Designing an antibody Fv against a DUF1508 domain-containing protein

The target is a DUF1508 domain-containing protein from Ruegeria atlantica.

Target sequence: MDIPSFVSSDLSQSVSVDGSGFEICIHRTSGQEYWTLEVINYKGKSFVWDDPFGTEKAALNAALVAFEKLGAAGFI

Starting Fv, with VH and VL each numbered sequentially: VH: DVQLQESGPGLVKPSQSLSLTCTVTGYSITLLSLWNWIRQFPGNELEWMGWIFLKGETAYNPSLKSRISITRDTSKNQFFLQLNPVTTEDTATYYCARLGPHYMILDYWGQGTLVTVSA VL: DIKMTQSPSLMSASPGEKVTMTCSASSSISKLYWYQQKPRSSPKPWIYLASNLMSGVPARFSGSGSGTSYSLTISSMEAEDAATYYCQQSEQLPLTFGAGTKLEIK

Computed backbone of the complex, before any changes:
């Protein structure tokens, strides 16, 4: 196989939670219908959802709900 | 928290098979990432050996020809390296590593396992 | 295969000195990465796509370059920056690394 192409969702974004910066990363491969969600904290540590999402909006909402429930402390 | 850990025998005889396991925790290997084997020779030179991708697709370094096989067991969240046959030139520290979709960099590495090939 | 050539293989710098090391590719690339490795540790992701610092990398680091010529710069050397730095290309398979630049503190 060749090096795969990844598509970043327009919903991928930087957010500030409790004064700390995070990257919400929503990606798929070309030709794939589901999205992978990963949150990267200010130290570069990744927090990944095990199940993919059918829509990029569902992925974003999962990240926002997790931030609301856990705060920045849940992603350190 | 994403973690990778290599395991397997540290000593292998020439002409035999080298088999290593990478155990992944905190991330499903069926998600959008490339799962790599990389080795570092005693002179510190790094060599990308190959990867396995989300549906089991593989790519290998041509320098390893038909000696290499990368497989996985998604139920155990593990992927494997087989190199057969080996010579003393295969003595190296073997790493498993993730190539993630966001930065496209090898962002998580195992601690490495030294494999010595000696008669 | 794209050969990555790093220079110098070994260098030293005093605290506060500016450090620059180079990485050249045997053909034009756009997907270049840097890793930092300290003794008895695995490589750490450091700079992605030539110039973007990974999270947690000190701001004194920078990367630049395009085509066949790339560099990593430390604006002011600190003791913790002593390590070996590797460049790596993802333009085509096989992925290839440079031989590394070992940076020591004076």
């Amino acid at each position: 196989m060749d090096i795969p192409s990844f598509v970043s969702s327009d919903l991928s974004q930087s957010v500030s939670v409790d004064g700390s910066g995070f990257e919400i990363c929503i990606h798929r491969t070309s030709g794939q219908e589901y999205w992978t969600l990963e949150v990267i904290n200010y130290k570069g540590k990744s927090f990944v959802w095990d199940d993919p999402f059918g829509t990029e909006k569902a992925a974003l909402n999962a990240a926002l709900v997790a931030f609301e429930k856990l705060g920045a402390a849940g992603f350190i | 928290d994403v973690q990778l850990q290599e395991s397997g025998p540290g000593l292998v005889k020439p002409s035999q098979s080298l088999s290593l396991t990478c155990t992944v925790t905190g991330y499903s290997i069926t998600l959008l990432s490339l799962w790599n084997w990389i080795r570092q020779f005693p002179g510190n030179e790094l060599e990308w050996m190959g990867w396995i991708f989300l549906k089991g697709e593989t790519a290998y370094n041509p320098s390893l020809k038909s000696r290499i096989s990368i497989t996985r067991d998604t139920s155990k969240n593990q992927f494997f390296l087989q190199l057969n046959p080996v010579t003393t030139e295969d003595t190296a520290t073997y790493y498993c590593a993730r190539l993630g979709p966001h930065y496209m960099i090898l962002d998580y590495w195992g601690q490495g396992t030294l494999v010595t090939v000696s008669a | 295969d794209i050969k990555m050539t790093q220079s110098p293989s070994l260098m030293s710098a005093s605290p506060g000195e500016k450090v620059t090391m180079t990485c050249s590719a045997s053909s034009s690339i756009s997907k270049l990465y840097w890793y930092q490795q300290k003794p008895r540790s695995s490589p750490k992701p450091w700079i992605y796509l030539a110039s973007n610092l990974m999270s947690g990398v000190p701001a004194r680091f920078s990367g630049s370059g395009s085509g066949t010529s790339y560099s990593l710069t430390i604006s002011s050397m600190e003791a913790e920056d002593a390590a070996t730095y590797y460049c790596q290309q993802s333009e085509q398979l096989p992925l290839t690394f440079g031989a590394g630049t070992k940076l020591e503190i004076k």

All structures and outcomes here come from computation, and no affinity has been measured.

1. What does swapping VH Phe53 to Pro, in CDR-H2, do to complex formation? Prediction: complex formation is strongly disfavoured. Phe53 rests against target Met1, Pro4 and Phe6, a nonpolar patch at the N-terminus, and with proline the model finds no reliable binding arrangement. Proline removes the aromatic ring and restricts the backbone, and either could be responsible. The starting design remains the running best.

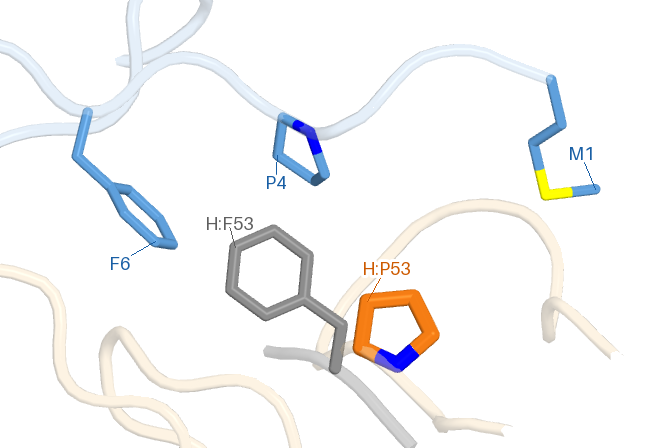
VH Phe53 to Pro beside target Met1, Pro4 and Phe6, with the old side chain gray, the new one orange and target residues blue. The close-ups each come from a single predicted structure, whose polar contacts are dashed; the discussion ignores those that don't recur across predictions.

2. Does VH Tyr108 to Lys, in CDR-H3, give a stronger binder, a weaker binder or no change? Prediction: a stronger binder. Tyrosine leans on target Ser46 and hydrogen-bonds to its backbone, whereas lysine hydrogen-bonds to Ser46 and to the backbone of target Gly44. VH Asp1 gains a bond to the Ser46 backbone, while VH His102 loses touch with target Ile40. A flexible chain with a charged tip may suit this strand's exposed polar groups. This design becomes the running best.

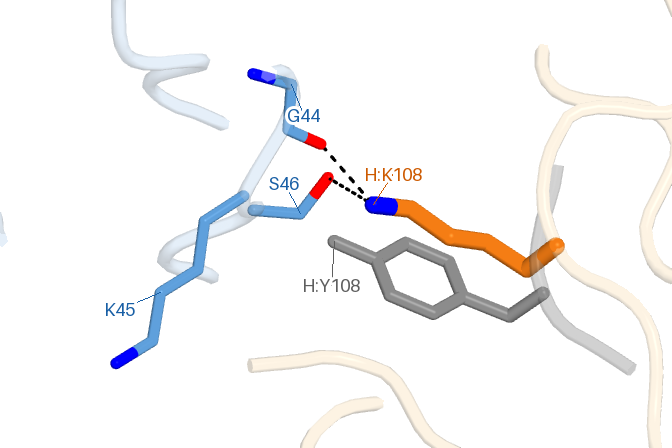
VH Tyr108 to Lys beside target Gly44, Lys45 and Ser46.

3. Were the binder to carry VH Tyr27 to Gln in CDR-H1 and VH His102 to Val in CDR-H3, how would it fare? Prediction: likely better than the running best. Glutamine keeps tyrosine's contact with target Val48. Valine keeps histidine's contacts with target Cys25 and His27 and also reaches Ile40, plausibly a good setting for a compact nonpolar group. VH Val2 gains a backbone hydrogen bond with target Ser46, and VH Thr58 loses one with target Met1. Neither swap can be credited separately, and both are carried into the new running best.

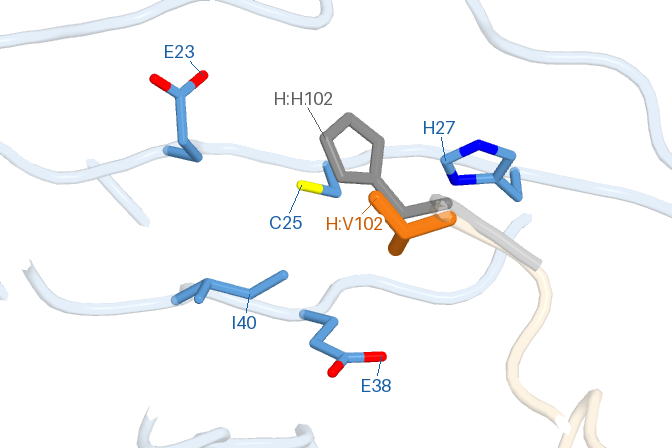
VH His102 to Val beside target Glu23, Cys25, His27, Glu38 and Ile40.

4. In the model, do VH Gly26 to Pro in CDR-H1 and VH Phe53 to Tyr tighten or loosen the complex? Prediction: they loosen it. Position 26 stays peripheral, grazing target Asp50 instead of Val48. Phe53 touches target Met1, Pro4, Phe6 and Thr29 in the running best, but tyrosine keeps only Pro4. The added hydroxyl may fit this largely nonpolar patch poorly, although proline could also disturb CDR-H1. Both swaps are dropped.

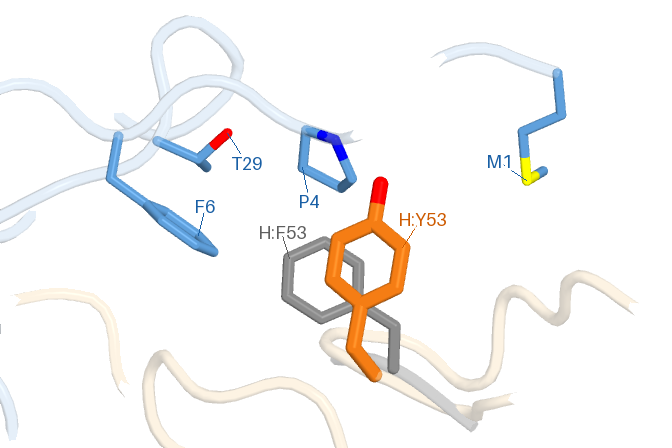
VH Phe53 to Tyr beside target Met1, Pro4, Phe6 and Thr29.

5. Does VH Glu57 to Met, in CDR-H2, enhance predicted binding? Prediction: no, it reduces binding. Both side chains lie against target Met1, and VL Leu93 loses its contact with target Asp2. Pairing two methionines looks reasonable, but glutamate's charge may be useful near the free N-terminus. The contacts do not settle the cause, and Glu57 stays.

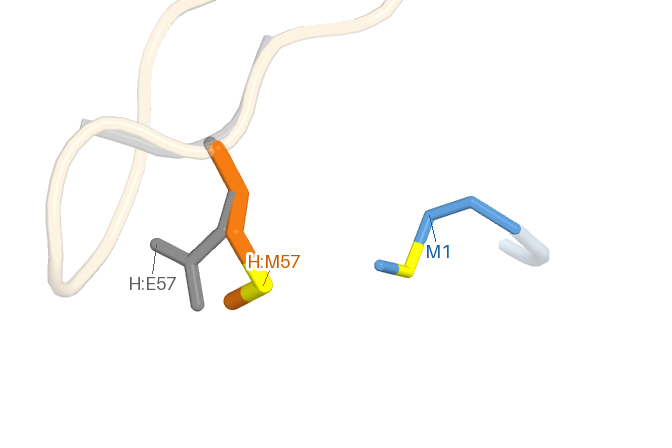
VH Glu57 to Met beside target Met1.

6. Does the VH Lys108 to Leu variant hold the modelled target more tightly? Prediction: seemingly not; its grip loosens. Leucine cannot make lysine's hydrogen bonds to target Gly44 and Ser46, and only brushes Ser46. New contacts from VH Asp1, Val2 and Trp51 to target Phe47, Val48 and Met1, respectively, apparently do not compensate. This suggests that the site prefers a polar tip, and Lys108 stays.

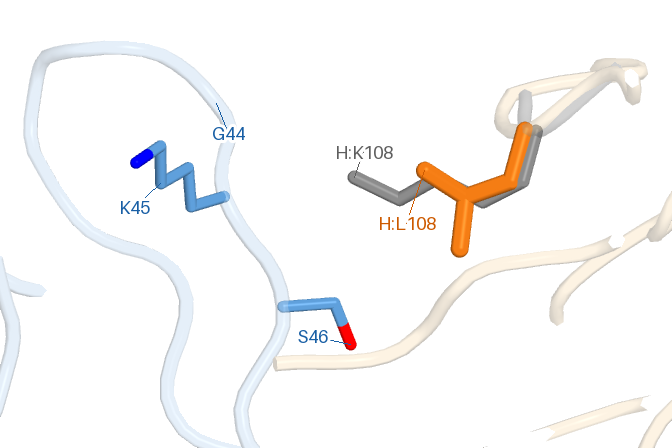
VH Lys108 to Leu beside target Gly44, Lys45 and Ser46.

7. How does VH Leu34 to Asn, in CDR-H1, affect complex formation? Prediction: complex formation is strongly disfavoured. Leucine sits against target Pro4 and Phe6, while the variant cannot be placed on the target with confidence. Asparagine is similar in size, so the likely problem is a polar amide facing two rings that offer it no good hydrogen-bond partner. Leu34 is kept.

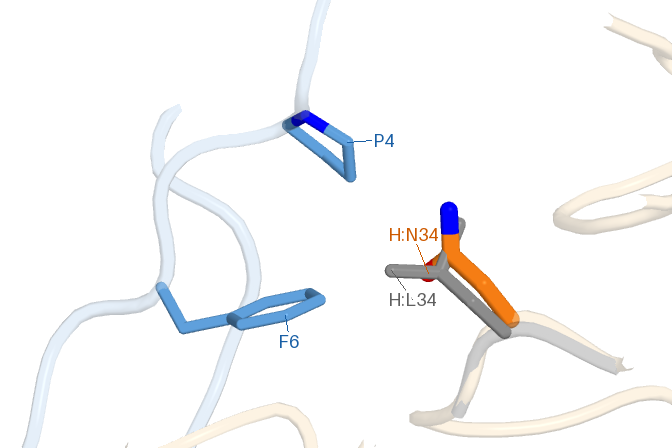
VH Leu34 to Asn, laid onto the earlier design's pose, beside target Pro4 and Phe6.

8. Which bin fits VH Phe53 to Leu together with VH Arg98 to His in CDR-H3: stronger, weaker or unchanged? Prediction: a much weaker binder. The running best has Phe53 on the N-terminal patch and Arg98 in a salt bridge with target Glu38, but the variant yields no dependable complex. Leucine lacks the flat ring, and histidine is shorter than arginine and mostly uncharged. Either loss could matter, and neither swap is kept.

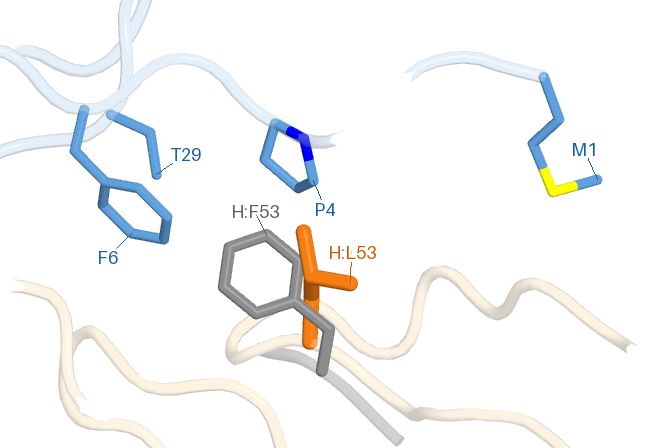
VH Phe53 to Leu beside target Met1, Pro4, Phe6 and Thr29.

9. With VH Leu31 to Phe in CDR-H1, how would the binder compare with the running best? Prediction: likely worse. Leucine touches target Asp50, and phenylalanine touches both Asp50 and Asp51. A larger nonpolar ring may shield these acidic loop residues from water without offering anything to their charges. Leu31 remains.

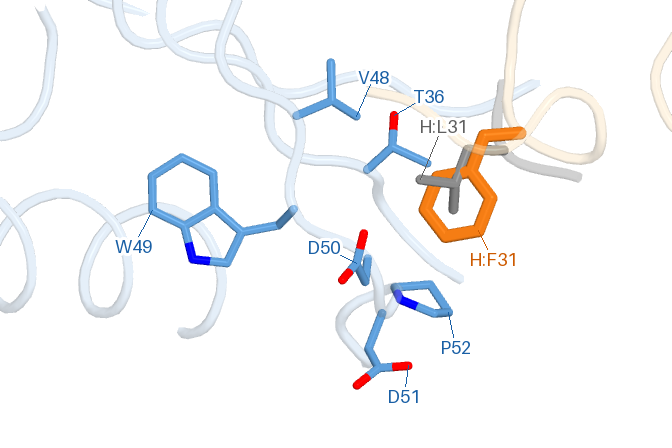
VH Leu31 to Phe near target Val48, Trp49, Asp50, Asp51 and Pro52.

10. Is the modelled complex tightened or loosened by VH Leu32 to Phe in CDR-H1 plus VL Leu93 to Phe in CDR-L3? Prediction: it is loosened greatly. VH Leu32 nestles among target Phe6, His27, Arg28, Thr29 and Thr36. Phenylalanine keeps only the threonines and meets target Gln32 and Tyr34 instead, suggesting that it is too bulky for leucine's niche. VL Phe93 adds target Met1 to its contacts with Asp2 and Ile3, while VH Phe53 loses Met1. The blame cannot be divided, and both leucines stay.

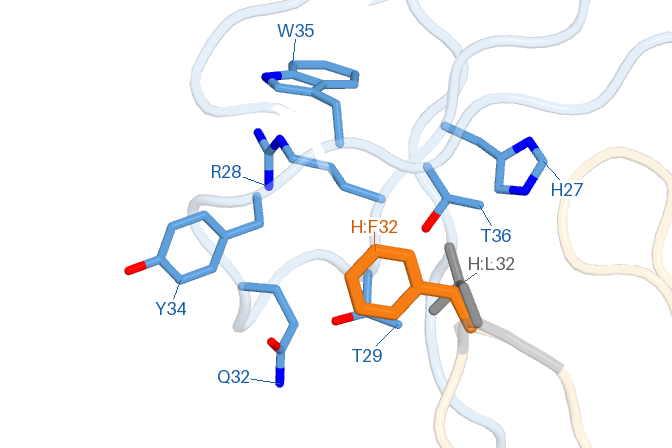
VH Leu32 to Phe near target His27, Arg28, Thr29, Gln32, Tyr34 and Thr36.

11. Do VH Leu31 to Thr and VH Phe53 to Ser enhance predicted binding? Prediction: no, they reduce it. Threonine preserves the contact with target Asp50, but serine makes no consistent contact where phenylalanine covered target Met1, Pro4, Phe6 and Thr29. VL Leu93 shifts from target Asp2 to Met1. The lost ring is a plausible cause, though threonine may contribute. The running best stands.

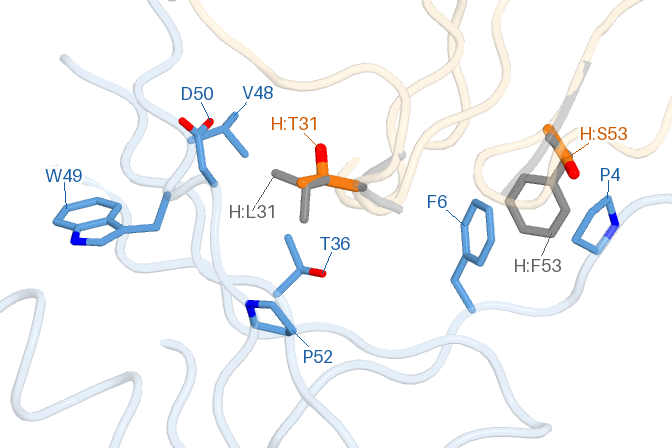
VH Leu31 to Thr and VH Phe53 to Ser near target Pro4, Phe6, Val48 and Asp50.

12. With VH Gln27 to Tyr and, in CDR-H2, VH Trp51 to Tyr, does the binder hold the modelled target more tightly? Prediction: seemingly not; its grip loosens greatly. Position 27 still touches target Val48, while position 51 keeps target Pro4 but loses Ile3. VL Leu93 and Leu95 pick up target Met1 and Ile3, respectively. However, VH Leu34 loses target Phe6, VH Phe53 loses Met1, and VH Val2 loses its backbone bond to target Ser46. The smaller ring at 51 may unsettle the N-terminal packing, but its effect is not isolated. Both swaps are discarded.

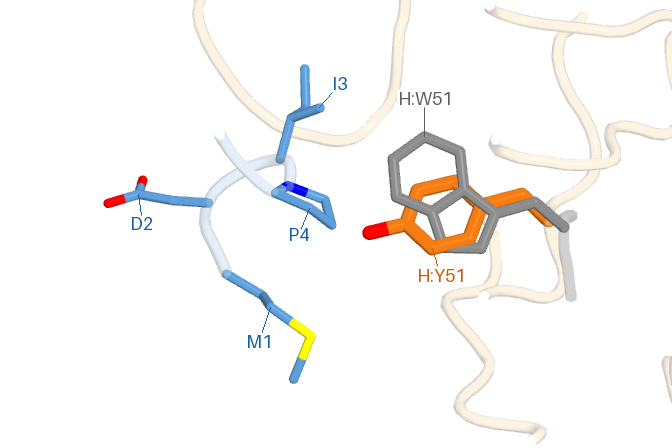
VH Trp51 to Tyr beside target Met1, Asp2, Ile3 and Pro4.

13. What do VH Leu32 to Lys and VH Arg98 to Lys mean for complex formation? Prediction: complex formation is strongly disfavoured. No trustworthy arrangement emerges, so the new contacts are unknown. Lysine at 32 would bring a charge into leucine's niche by target Phe6 and His27. At 98 it keeps the charge but may not reproduce arginine's salt bridge with target Glu38. Either could be costly, and neither is adopted.

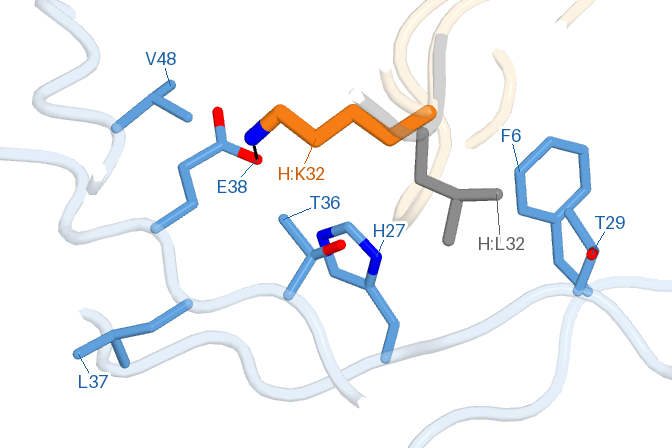
VH Leu32 to Lys near target Phe6, His27, Thr29, Thr36 and Glu38.

14. Should VH Gly26 to Thr be classed as stronger, weaker or unchanged? Prediction: essentially no change. Glycine and threonine both only graze target Val48, so the added side chain probably has little to gain or disrupt at this edge of the interface. The running best keeps Gly26.

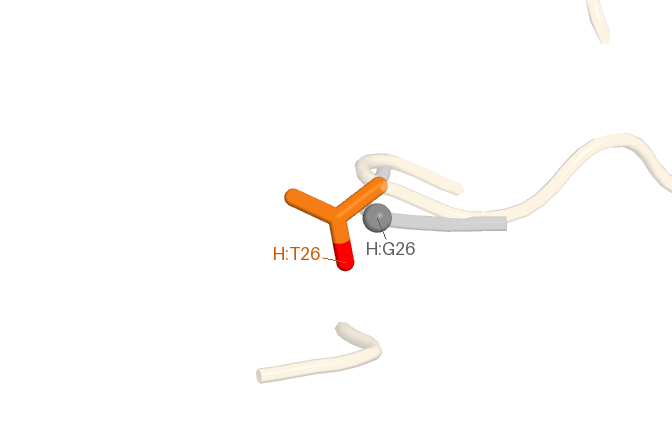
VH Gly26 to Thr, with no target residue close enough to be drawn.

15. If the binder carried VH Pro101 to Leu, in CDR-H3, how would it fare against the running best? Prediction: likely far worse. Proline fits against target Phe6 and His27, and leucine leaves the model without a convincing complex. Both are nonpolar, so proline's compact shape or its restraint of the loop is probably what counts. Pro101 stays.

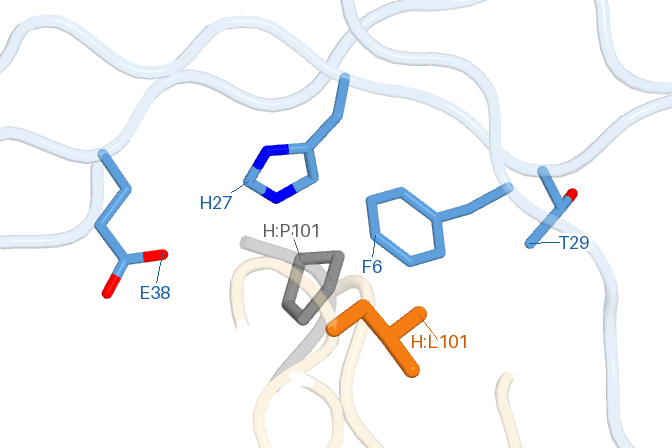
VH Pro101 to Leu beside target Phe6, His27, Thr29 and Glu38.

16. Do VH Gln27 to Gly and VH Lys108 to Tyr tighten or loosen the computed complex? Prediction: they loosen it greatly. Glycine gives up glutamine's packing on target Val48 and only skims Val48 and Asp50. Tyrosine retains hydrogen bonds to target Gly44 and Ser46, and adds packing and a backbone bond at Ser46. VH Leu54 gains target Gln32, while VH Val2 stops packing against Ser46. Since tyrosine also fares worse than lysine in design 2, hydrogen bonding alone seems insufficient at 108, and glycine may further slacken CDR-H1. Neither swap is retained.

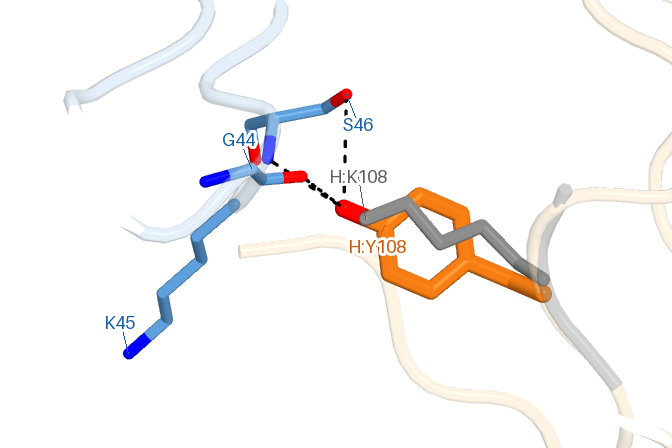
VH Lys108 to Tyr beside target Gly44, Lys45 and Ser46.

17. Is predicted binding enhanced by VH Leu31 to Lys with VH Trp51 to Leu? Prediction: no, it is greatly reduced. The running best has Leu31 on target Asp50 and Trp51 on target Ile3 and Pro4, whereas the variant has no well-defined placement. Lysine might in principle pair with Asp50, but any benefit could be masked by losing tryptophan's broad ring. The two effects cannot be separated, and both swaps are dropped.

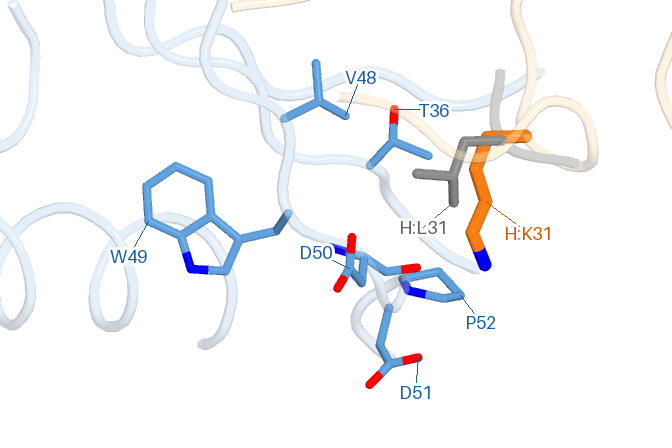
VH Leu31 to Lys, laid onto the earlier design's pose, near target Val48, Trp49, Asp50, Asp51 and Pro52.

The overall best is design 3, which carries VH Tyr27 to Gln, His102 to Val and Tyr108 to Lys. It is predicted to bind far better than the starting design, with a confidently modelled interface.

Final sequence: VH: DVQLQESGPGLVKPSQSLSLTCTVTGQSITLLSLWNWIRQFPGNELEWMGWIFLKGETAYNPSLKSRISITRDTSKNQFFLQLNPVTTEDTATYYCARLGPVYMILDKWGQGTLVTVSA VL: DIKMTQSPSLMSASPGEKVTMTCSASSSISKLYWYQQKPRSSPKPWIYLASNLMSGVPARFSGSGSGTSYSLTISSMEAEDAATYYCQQSEQLPLTFGAGTKLEIK

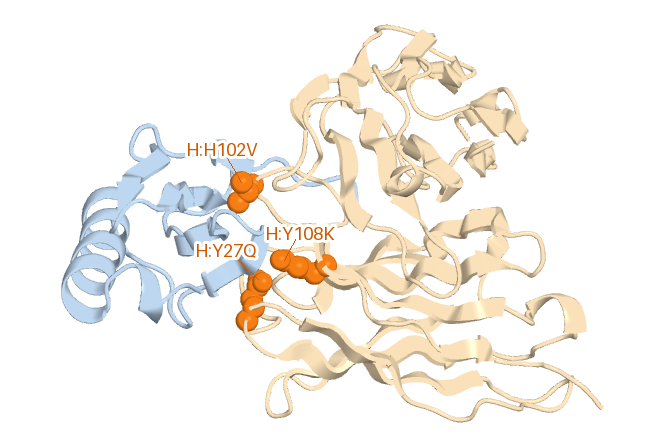
The whole final complex, with the target pale blue, the binder pale orange and side chains that differ from the start as orange spheres.

The predictions favour a closely fitted nonpolar surface, supplied mostly by VH, over target Met1, Ile3, Pro4, Phe6 and His27. Single swaps support Leu34, Phe53 and Pro101 there, while Leu32 and Trp51 are supported only by paired swaps. Compact Val102 appears to suit target Cys25, His27 and Ile40, although it arrives together with Gln27, which rests on target Val48.

Around that surface, the predictions favour VH Lys108 hydrogen-bonding to target Gly44 and Ser46, Glu57 beside target Met1, and Leu31 over a larger ring beside target Asp50. VH Arg98 is worth keeping for its salt bridge with target Glu38, though it is never changed alone. Peripheral VH position 26 tolerates threonine.

The predictions argue against polar groups on the nonpolar patch, reshaping its well-fitted side chains, and leucine or tyrosine at VH 108. They also caution against judging a swap by added contacts, since several designs gain some and are still predicted to bind more weakly.